Researcher: The target is large ribosomal subunit protein bL28, from Bacteria, and the binder is a 79-residue minibinder.
Target sequence: MSRKCAVTGKGVQTGNNVSHANNKSRRRWLPNLQETSLLSDTLGRMVRLRLSTNGIRTIEHKGGLDAALLDIPDARLNQDARRVKKQIQKAIEAKKATA
Starting binder sequence: DELARLVRELARARRSPRRFERAAVRLIRELIRRGASTLSAIQIAFRRALRRSGLDPEFDRRDFEAFYRYARAIHRELQ

In silico complex, binder last:
Amino acid sequence: MSRKCAVTGKGVQTGNNVSHANNKSRRRWLPNLQETSLLSDTLGRMVRLRLSTNGIRTIEHKGGLDAALLDIPDARLNQDARRVKKQIQKAIEAKKATA
Amino acid sequence: DELARLVRELARARRSPRRFERAAVRLIRELIRRGASTLSAIQIAFRRALRRSGLDPEFDRRDFEAFYRYARAIHRELQ
């Protein structure tokens, strides 16, 4: 489930699991993915996502977790990232409704 | 460079919770003084400073989370 980068989609885990015959010597972990804690300004807390190095740099380039998730299409995000994006959107909508 | 010095002190303090706290507070206040006004800005500036000093591979997820807890506390205090 959390076997691909939250924001780049690398490390595909599809319904058709691709054979990794060449990767058998390298598949003890998903290389390039690490459990990463990031701060959300909107949520006021840490969020844990599995991210590649590229994913982390993408988030930095876009100006932080909130901005990055709002900018990236849902199709590119994994399930965990989409859940967080929805939480951020709801928090923003809630602030607008009470302003 | 004060930021580089503070990052190195933080890295050296990782095995001591009290030293880590003091080093983290100093670094977070310096990041804020340099213009990091949001939690995201503090995080980005911190990770960039670690990378610039070659220290980012030495920090694991628990180290980042400990630092971010202090960042949240200080940021809230200054609101």
């Amino acid at each position: 489930m959390s076997r691909k980068c939250a924001v780049t989609g690398k490390g595909v885990q599809t319904g058709n699991n691709v054979s990794h015959a060449n990767n058998k010597s390298r598949r003890r972990w998903l290389p390039n993915l690490q459990e990463t804690s990031l701060l959300s300004d909107t949520l006021g807390r840490m969020v844990r996502l599995r991210l590649s190095t590229n994913g982390i740099r993408t988030i930095e380039h876009k100006g932080g977790l909130d901005a990055a998730l709002l900018d990236i299409p849902d199709a590119r995000l994994n399930q965990d990232a989409r859940r967080v994006k929805k939480q951020i959107q709801k928090a923003i909508e809630a602030k607008k409704a009470t302003a | 460079d004060e930021l580089a010095r503070l990052v190195r002190e933080l890295a050296r303090a990782r095995r001591s919770p009290r030293r880590f706290e003091r080093a983290a507070v100093r670094l977070i206040r310096e990041l804020i003084r340099r213009g990091a006004s949001t939690l995201s800005a503090i995080q980005i500036a911190f990770r960039r400073a670690l990378r610039r000093s070659g220290l980012d591979p030495e920090f694991d997820r628990r180290d980042f989370e400990a630092f971010y807890r202090y960042a949240r506390a200080i940021h809230r205090e200054l609101q």

Modeller: Every structure and every outcome discussed here is computed by a model, not measured at the bench, so whether any of these designs really binds is unknown.

Researcher: The first mutant carries R to E at position 47 and R to V at position 51, both on the binder's helix 3. Does it bind the target more or less avidly than the starting design?

Modeller: Much less avidly, by prediction, so the starting design remains the current lead. In it, both binder arginines form salt bridges with the target's E60, and R51 also lies against the target's R57. The model finds no dependable placement for the mutant, so there are no new contacts to read. A likely reason is charge: glutamate would repel E60, and valine has no charge to offer it.

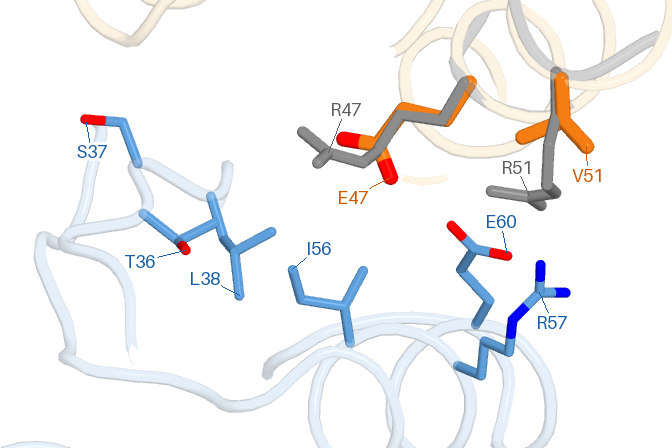
Close-up of R to E at position 47 and R to V at position 51, laid onto the earlier design's pose, with the old side chains gray, the new ones orange and target residues T36, S37, L38, I56, R57 and E60 blue. Each close-up shows one of several predicted models, with close polar atoms joined by dashes; the description keeps to bonds found in a majority of the models.

Researcher: What happens to binding when the starting design takes S to I at position 40, on helix 3, and R to M at position 61, on helix 4?

Modeller: Binding probably deteriorates, and by a large margin; the lead stays put. S40 hydrogen-bonds to the target's D41, through its backbone and its side chain. R61 lies along the target's E35 but also sits near R48, another positive charge. The mutant's pose can't be trusted, so what replaces these contacts is unknown. One plausible factor is that isoleucine's side chain cannot hydrogen-bond to D41.

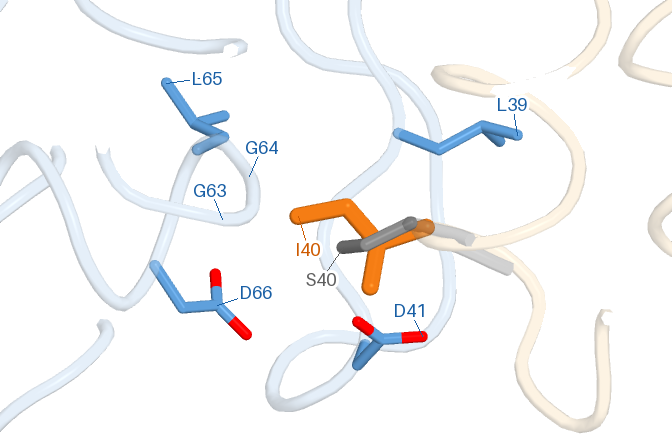
Close-up of S to I at position 40, laid onto the earlier design's pose, with target residues L39, D41, G63, G64, L65 and D66.

Researcher: What does pairing D to S at position 1 with R to H at position 61 do to affinity for the target?

Modeller: It raises it, according to the prediction, and this mutant becomes the current lead. Position 1 is in a loop with no lasting target contact before or after. H61 hydrogen-bonds to the target's S37 and rests against M46 and R48, whereas R61 touched E35. Elsewhere, R47 now hydrogen-bonds to the backbone of S37, while S40 loses its backbone hydrogen bond to D41. Histidine probably suits this spot because it is smaller than arginine and brings less positive charge near R48, though the two changes aren't tested apart.

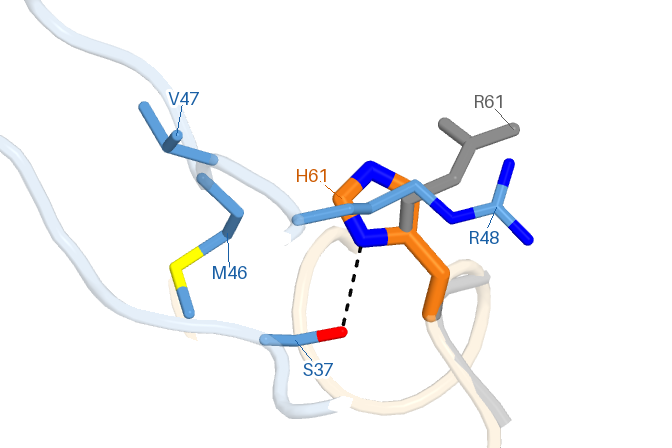
Close-up of R to H at position 61, with the old binder laid onto the new pose and target residues S37, M46, V47 and R48.

Researcher: Next, R to Q at position 47 and E to D at position 65, on helices 3 and 4. Is that likely to make the binder stickier toward the target?

Modeller: No, likely far less sticky, so both changes are dropped. In the current lead, R47 hydrogen-bonds to the backbone of the target's S37, and E65 sits against M46. The model can't place this mutant reliably. Glutamine lacks arginine's positive charge and aspartate is shorter than glutamate, so either change could plausibly contribute.

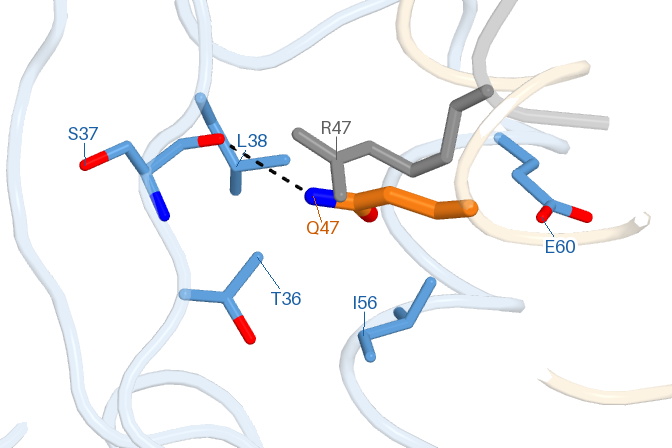
Close-up of R to Q at position 47, with target residues T36, S37, L38, I56 and E60.

Researcher: Suppose R to Q at position 47 comes instead with L to N at position 39, also on helix 3. Does the binder hold the target more or less avidly?

Modeller: Far less avidly, the model suggests, and the lead is unchanged. The binder's L39 has only light contact with the target's own L39 and with D41, while R47 has its hydrogen bond to the S37 backbone. Again no trustworthy pose emerges. The lost positive charge at 47 is a reasonable suspect, but this mutant alone can't separate the two changes.

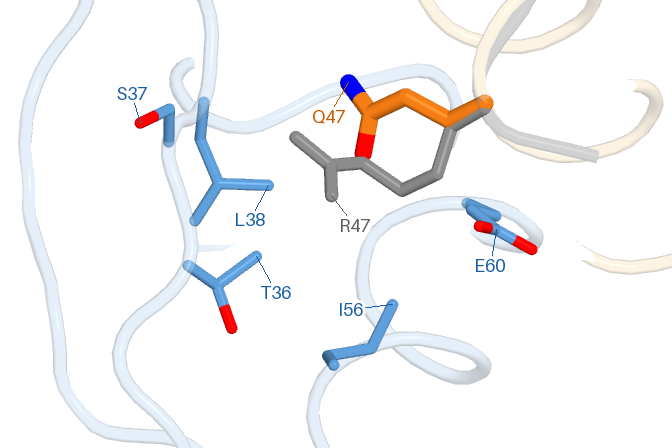
Close-up of R to Q at position 47, laid onto the earlier design's pose, with target residues T36, S37, L38, I56 and E60.

Researcher: And what happens to binding when R to Q at position 47 is joined by H to M at position 75, on helix 4?

Modeller: Binding probably deteriorates, again severely, and neither change is kept. H75 has no lasting contact with the target, so R47 is the only one of the two with an interface role to lose. The pose is unreliable here too. Loss of charge at 47 remains the simplest inference, though an indirect effect of methionine at 75 isn't excluded.

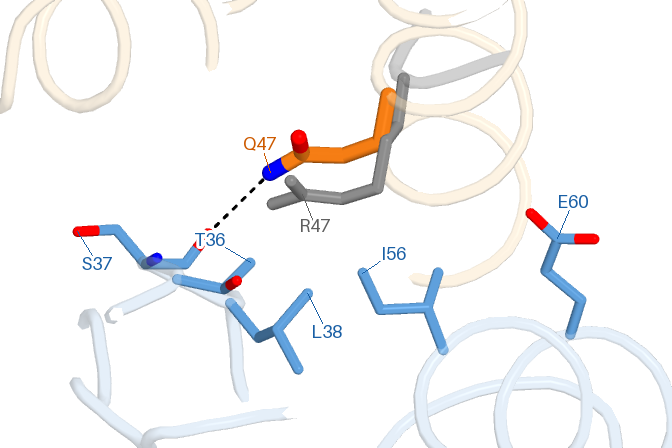
Close-up of R to Q at position 47, with target residues T36, S37, L38, I56 and E60.

Researcher: What do L to N at position 39 and I to V at position 74, on helix 4, do to affinity?

Modeller: They leave it about where it was, by prediction, so the current lead stands. N39 keeps the same light contact with the target's L39 and D41, and position 74 touches nothing before or after. Other contacts shift: E65 gains a hydrogen bond to S37, while H61 loses its own to S37 and its contact with M46. Position 39 seems to matter little here, probably because its leucine is barely engaged. That also makes asparagine a less likely culprit in the earlier pairing with Q47.

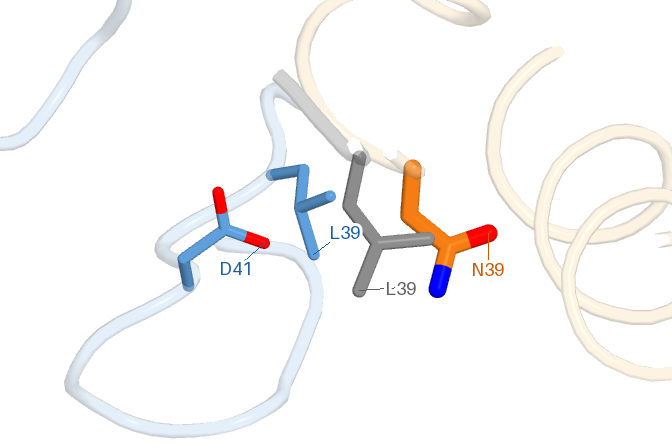
Close-up of L to N at position 39, with target residues L39 and D41.

Researcher: Is R to Q at position 47, now with L to V at position 3 on helix 1, likely to make the binder stickier?

Modeller: No, likely much less sticky, and the lead holds. This time the pose can be read, and Q47 still hydrogen-bonds to the backbone of S37. Position 3 has no lasting contact in either version. The one listed loss is R48's contact with the target's E60. So the missing hydrogen bond can't be the explanation; less positive charge near E60 may be, but the contacts don't settle it.

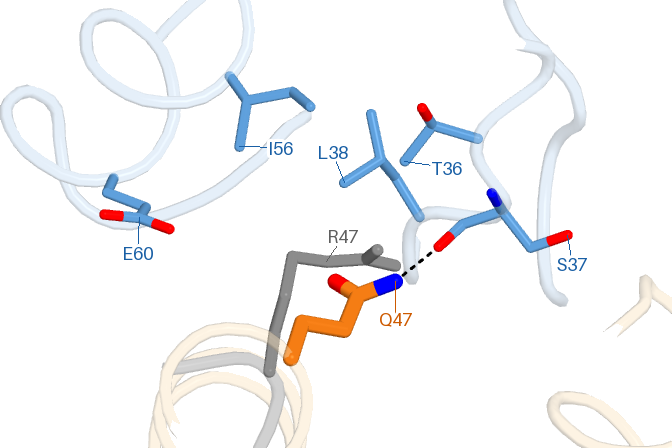
Close-up of R to Q at position 47, with target residues T36, S37, L38, I56 and E60.

Researcher: Turning to helix 4, H to D at position 61 and F to T at position 64: more or less avid?

Modeller: Much less avid, as modelled, so both are set aside. D61 does form a salt bridge with the target's R48, but H61's hydrogen bond to S37 and contact with M46 are gone. F64 lies against S37 and M46, and T64 has no lasting contact. Y68 also loses its hydrogen bond to the backbone of G44. The new salt bridge apparently doesn't compensate, perhaps because threonine is too small to replace the phenylalanine.

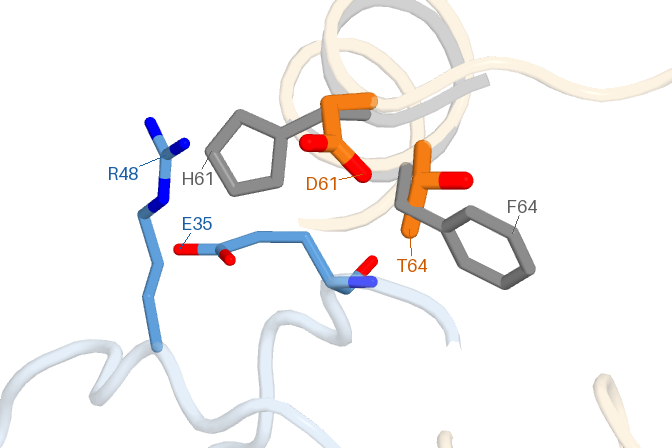
Close-up of H to D at position 61 and F to T at position 64, with the old binder laid onto the new pose and target residues E35 and R48.

Researcher: What happens to binding with R to Q at position 51 on helix 3 and Y to L at position 68 on helix 4?

Modeller: Binding probably deteriorates sharply, leaving the lead as it is. R51 has a salt bridge with E60, despite sitting close to the like-charged R57. Y68 touches the target's L39, G44 and M46, and its side chain hydrogen-bonds to the G44 backbone. No dependable pose is found for the mutant. Neither replacement can do the old job in full: glutamine is neutral, and leucine can't hydrogen-bond through its side chain.

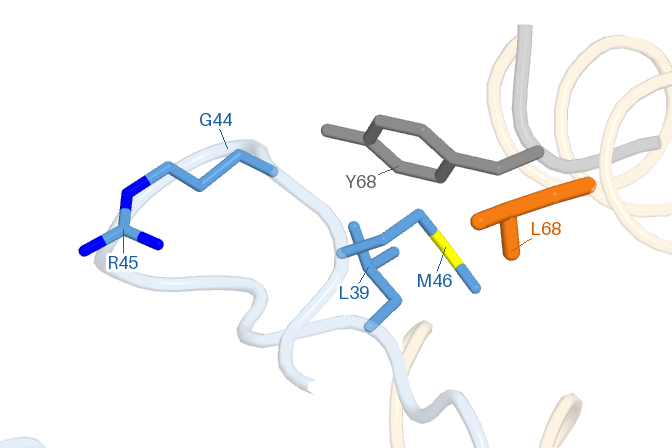
Close-up of Y to L at position 68, with target residues L39, G44, R45 and M46.

Researcher: What does combining L to I at position 39 with H to L at position 61 do to affinity?

Modeller: It reduces it greatly, by prediction, and the lead is kept. I39 actually gains a firmer contact with the target's L39. L61, however, has no lasting contact, where H61 has S37, M46 and R48. R47 also loses its hydrogen bond to the S37 backbone, though Q43 gains one there. The likelier weak point is position 61, since leucine can't make histidine's hydrogen bond.

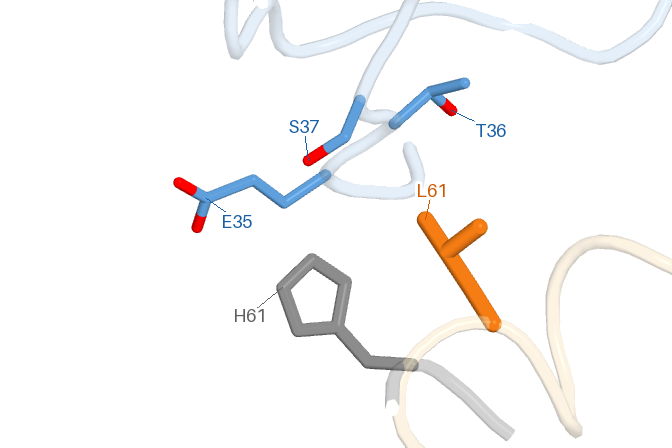
Close-up of H to L at position 61, with the old binder laid onto the new pose and target residues E35, T36 and S37.

Researcher: Is the binder likely to be stickier with Q to H at position 43, on helix 3, and A to S at position 71, on helix 4?

Modeller: Yes, likely stickier, and this mutant becomes the current lead, carrying these changes on top of S1 and H61. H43 touches the target's L39 and M46, just as Q43 did, and position 71 has no lasting contact either way. Elsewhere, the binder's L39 now rests against the target's L39, and Y68 reaches R45. Histidine's aromatic ring may suit the nonpolar L39 and M46 better than glutamine's amide, but the pair isn't separated.

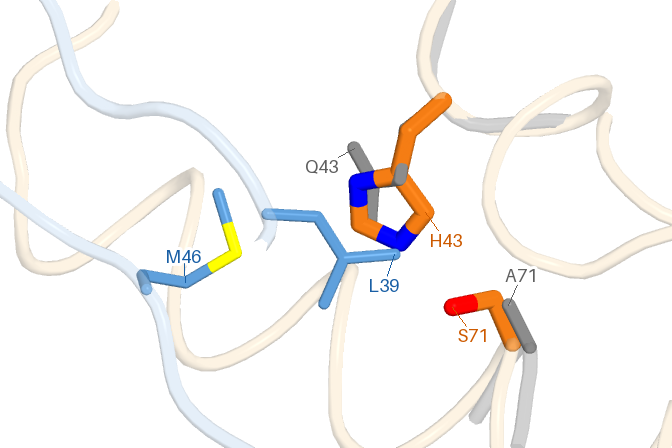
Close-up of Q to H at position 43 and A to S at position 71, with target residues L39 and M46.

Researcher: In the new lead, L to S at position 39 and S to Q at position 40 are neighbours on helix 3. More or less avid?

Modeller: Far less avid, the prediction says, so the lead survives. S39 has only slight contact with the target's L39 and D41. Q40 gains a hydrogen bond to the L39 backbone and touches L39 and G64. Meanwhile R48 loses E60, and Y68 loses R45. Small, polar serine is a poor partner for the target's leucine, which may explain part of the drop, but hardly all of it.

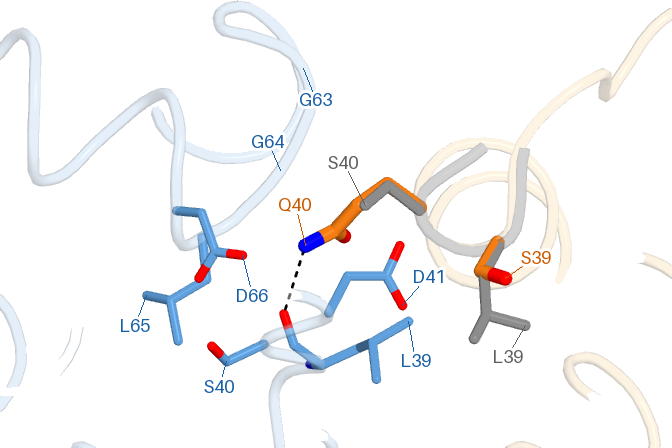
Close-up of L to S at position 39 and S to Q at position 40, with target residues L39, S40, D41, G63, G64, L65 and D66.

Researcher: What happens to binding with L to R at position 39 and R to F at position 72, on helix 4?

Modeller: Binding probably deteriorates by a wide margin, and neither change is adopted. R39 gains a salt bridge with the target's D41 but gives up the leucine's contact with the target's L39. R72 only grazes G44, and F72 has no lasting contact. Y68 also loses R45. These contacts don't account for so large a drop; they show only that a new salt bridge is no guarantee of a better prediction.

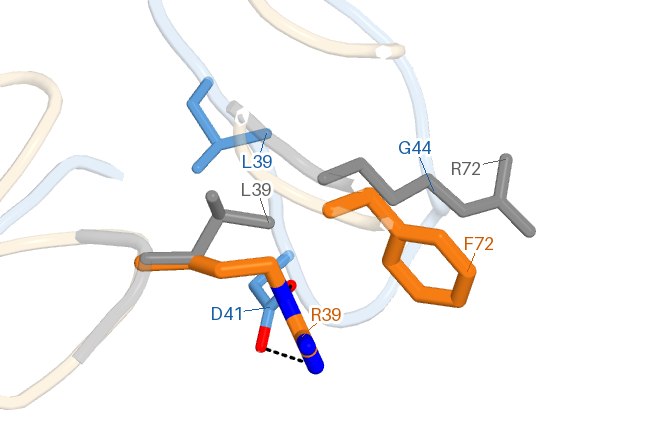
Close-up of L to R at position 39 and R to F at position 72, with target residues L39, D41 and G44.

Researcher: What do R to G at position 51 and H to R at position 61 do to affinity?

Modeller: They reduce it heavily, by prediction; the lead is untouched. R51 still forms its salt bridge with E60, and H61 still holds S37, M46 and R48. The mutant has no pose worth interpreting. Glycine has no side chain to reach E60, and arginine at 61 restores a positive charge near R48, so both could plausibly hurt.

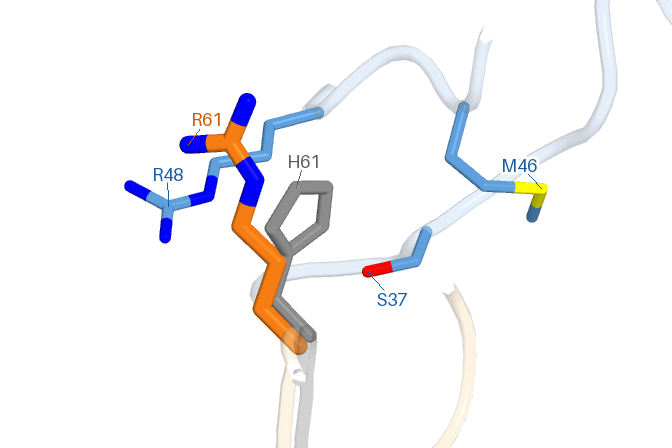
Close-up of H to R at position 61, laid onto the earlier design's pose, with target residues S37, M46 and R48.

Researcher: On helix 4, is H to I at position 61 with Y to Q at position 68 likely to make the binder stickier?

Modeller: No, likely much less sticky, and the lead remains. Y68 touches L39, G44, R45 and M46 and hydrogen-bonds to the G44 backbone, while H61 hydrogen-bonds to S37. The model can't settle the mutant's pose. Isoleucine can't make histidine's hydrogen bond, and glutamine lacks tyrosine's aromatic ring; the two effects can't be told apart.

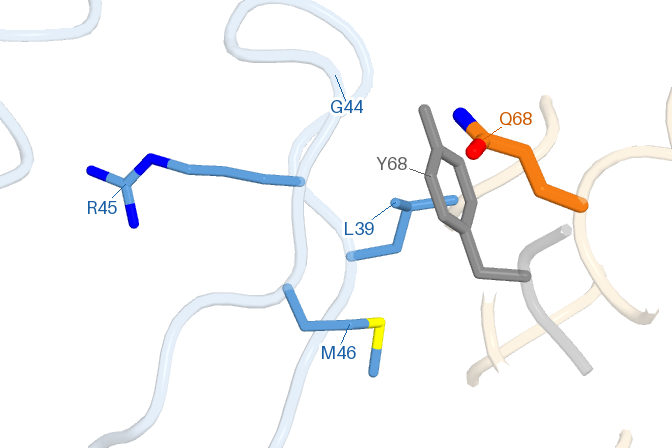
Close-up of Y to Q at position 68, with target residues L39, G44, R45 and M46.

Researcher: Then I to H at position 44, on helix 3, with H to D at position 61. More or less avid?

Modeller: Much less avid, it seems, so the lead carries on unchanged. I44 rests against the target's E60 and G63. With no reliable pose, nothing shows what H44 or D61 would touch. Aspartate may again be a poor stand-in for histidine at 61, while the effect of H44 stays unresolved.

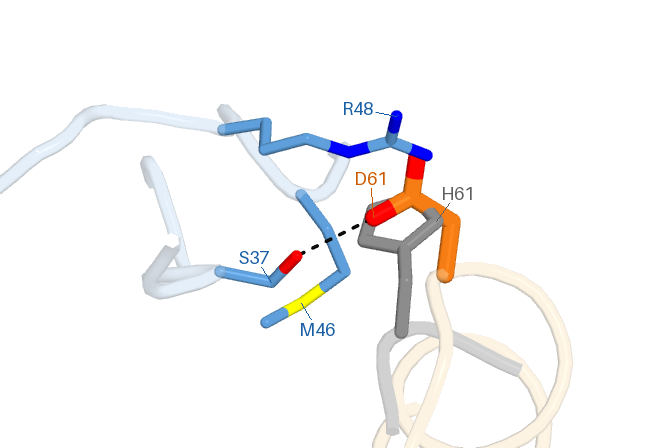
Close-up of H to D at position 61, with target residues S37, M46 and R48.

Researcher: What happens to binding with R to K at position 51 and F to L at position 64?

Modeller: Binding probably deteriorates, once more by a lot, and the lead is retained. K51 keeps the positive charge near R57 but loses the salt bridge with E60. L64 still touches S37 but no longer M46. H61 gains a hydrogen bond to R48, and E65 gains one to the M46 backbone, without rescuing the prediction. A plausible reading is that charge alone isn't enough at 51, and that leucine fills less space than phenylalanine at 64.

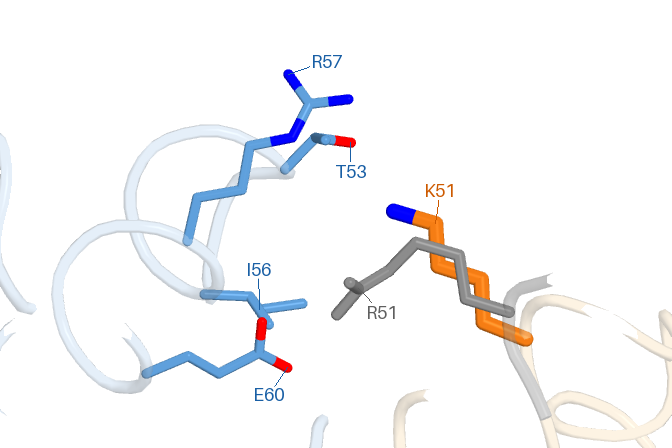
Close-up of R to K at position 51, with target residues T53, I56, R57 and E60.

Researcher: What do F to L at position 46, on helix 3, and E to L at position 58, in a loop, do to affinity?

Modeller: They leave it roughly alone, by prediction, so they aren't carried forward. Neither position has a lasting target contact before or after, which fits the level result. The binder's L39 does lose the target's L39, and Y68 loses R45, so those two contacts may count for little on their own.

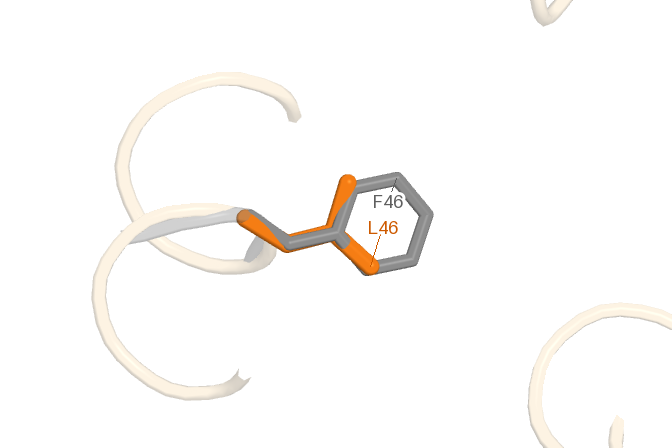
Close-up of F to L at position 46, with no target residue close enough to be drawn.

Researcher: Which design is the best overall, and how does it compare with the start?

Modeller: The best is the current lead, which differs from the start by D to S at position 1, Q to H at 43, R to H at 61 and A to S at 71. Its predicted binding is far better than the starting design's, and its modelled interface is confident.
Final binder sequence: SELARLVRELARARRSPRRFERAAVRLIRELIRRGASTLSAIHIAFRRALRRSGLDPEFDHRDFEAFYRYSRAIHRELQ

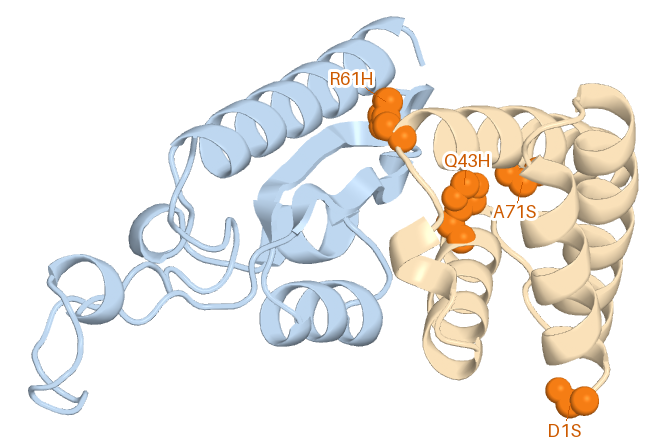
The whole final complex, with the target pale blue, the binder pale orange and the side chains that differ from the start shown as orange spheres.

Researcher: So what does this target want from a binder?

Modeller: The predictions favor two neighbouring helices with distinct jobs. On helix 3, the target's E60 calls for positive charge. Arginine is favored at 47, where glutamine or glutamate always comes with a large predicted loss, and at 51, where valine, glutamine, glycine and even lysine do too. R48 adds another salt bridge to E60. I44 offers a nonpolar side chain beside E60 and G63, though its one replacement is tested only in company.

On helix 4, histidine is favored at 61, beside S37, M46 and R48. Methionine, aspartate, leucine, isoleucine and a return to arginine all appear in mutants predicted to be far weaker. Large aromatics are favored at 64, against S37 and M46, and at 68, where tyrosine also hydrogen-bonds to the G44 backbone. Histidine at 43 looks helpful beside L39 and M46, but its gain is shared with serine at 71.

Nearly every mutant pairs two changes, so these preferences are suspicions of varying strength. The case is strongest at 47, which fails with several different partners. Position 39 is less clear: asparagine is tolerated in one background, while isoleucine, serine and arginine appear only in weaker pairs. Serine at 40 is best left alone for now.

The predictions advise against removing positive charge facing E60, shrinking the aromatics near M46, or trading H61 for a lone new salt bridge. Changes away from the interface can be neutral, as at 46, 58 and 74, so they are unlikely places to look for large gains.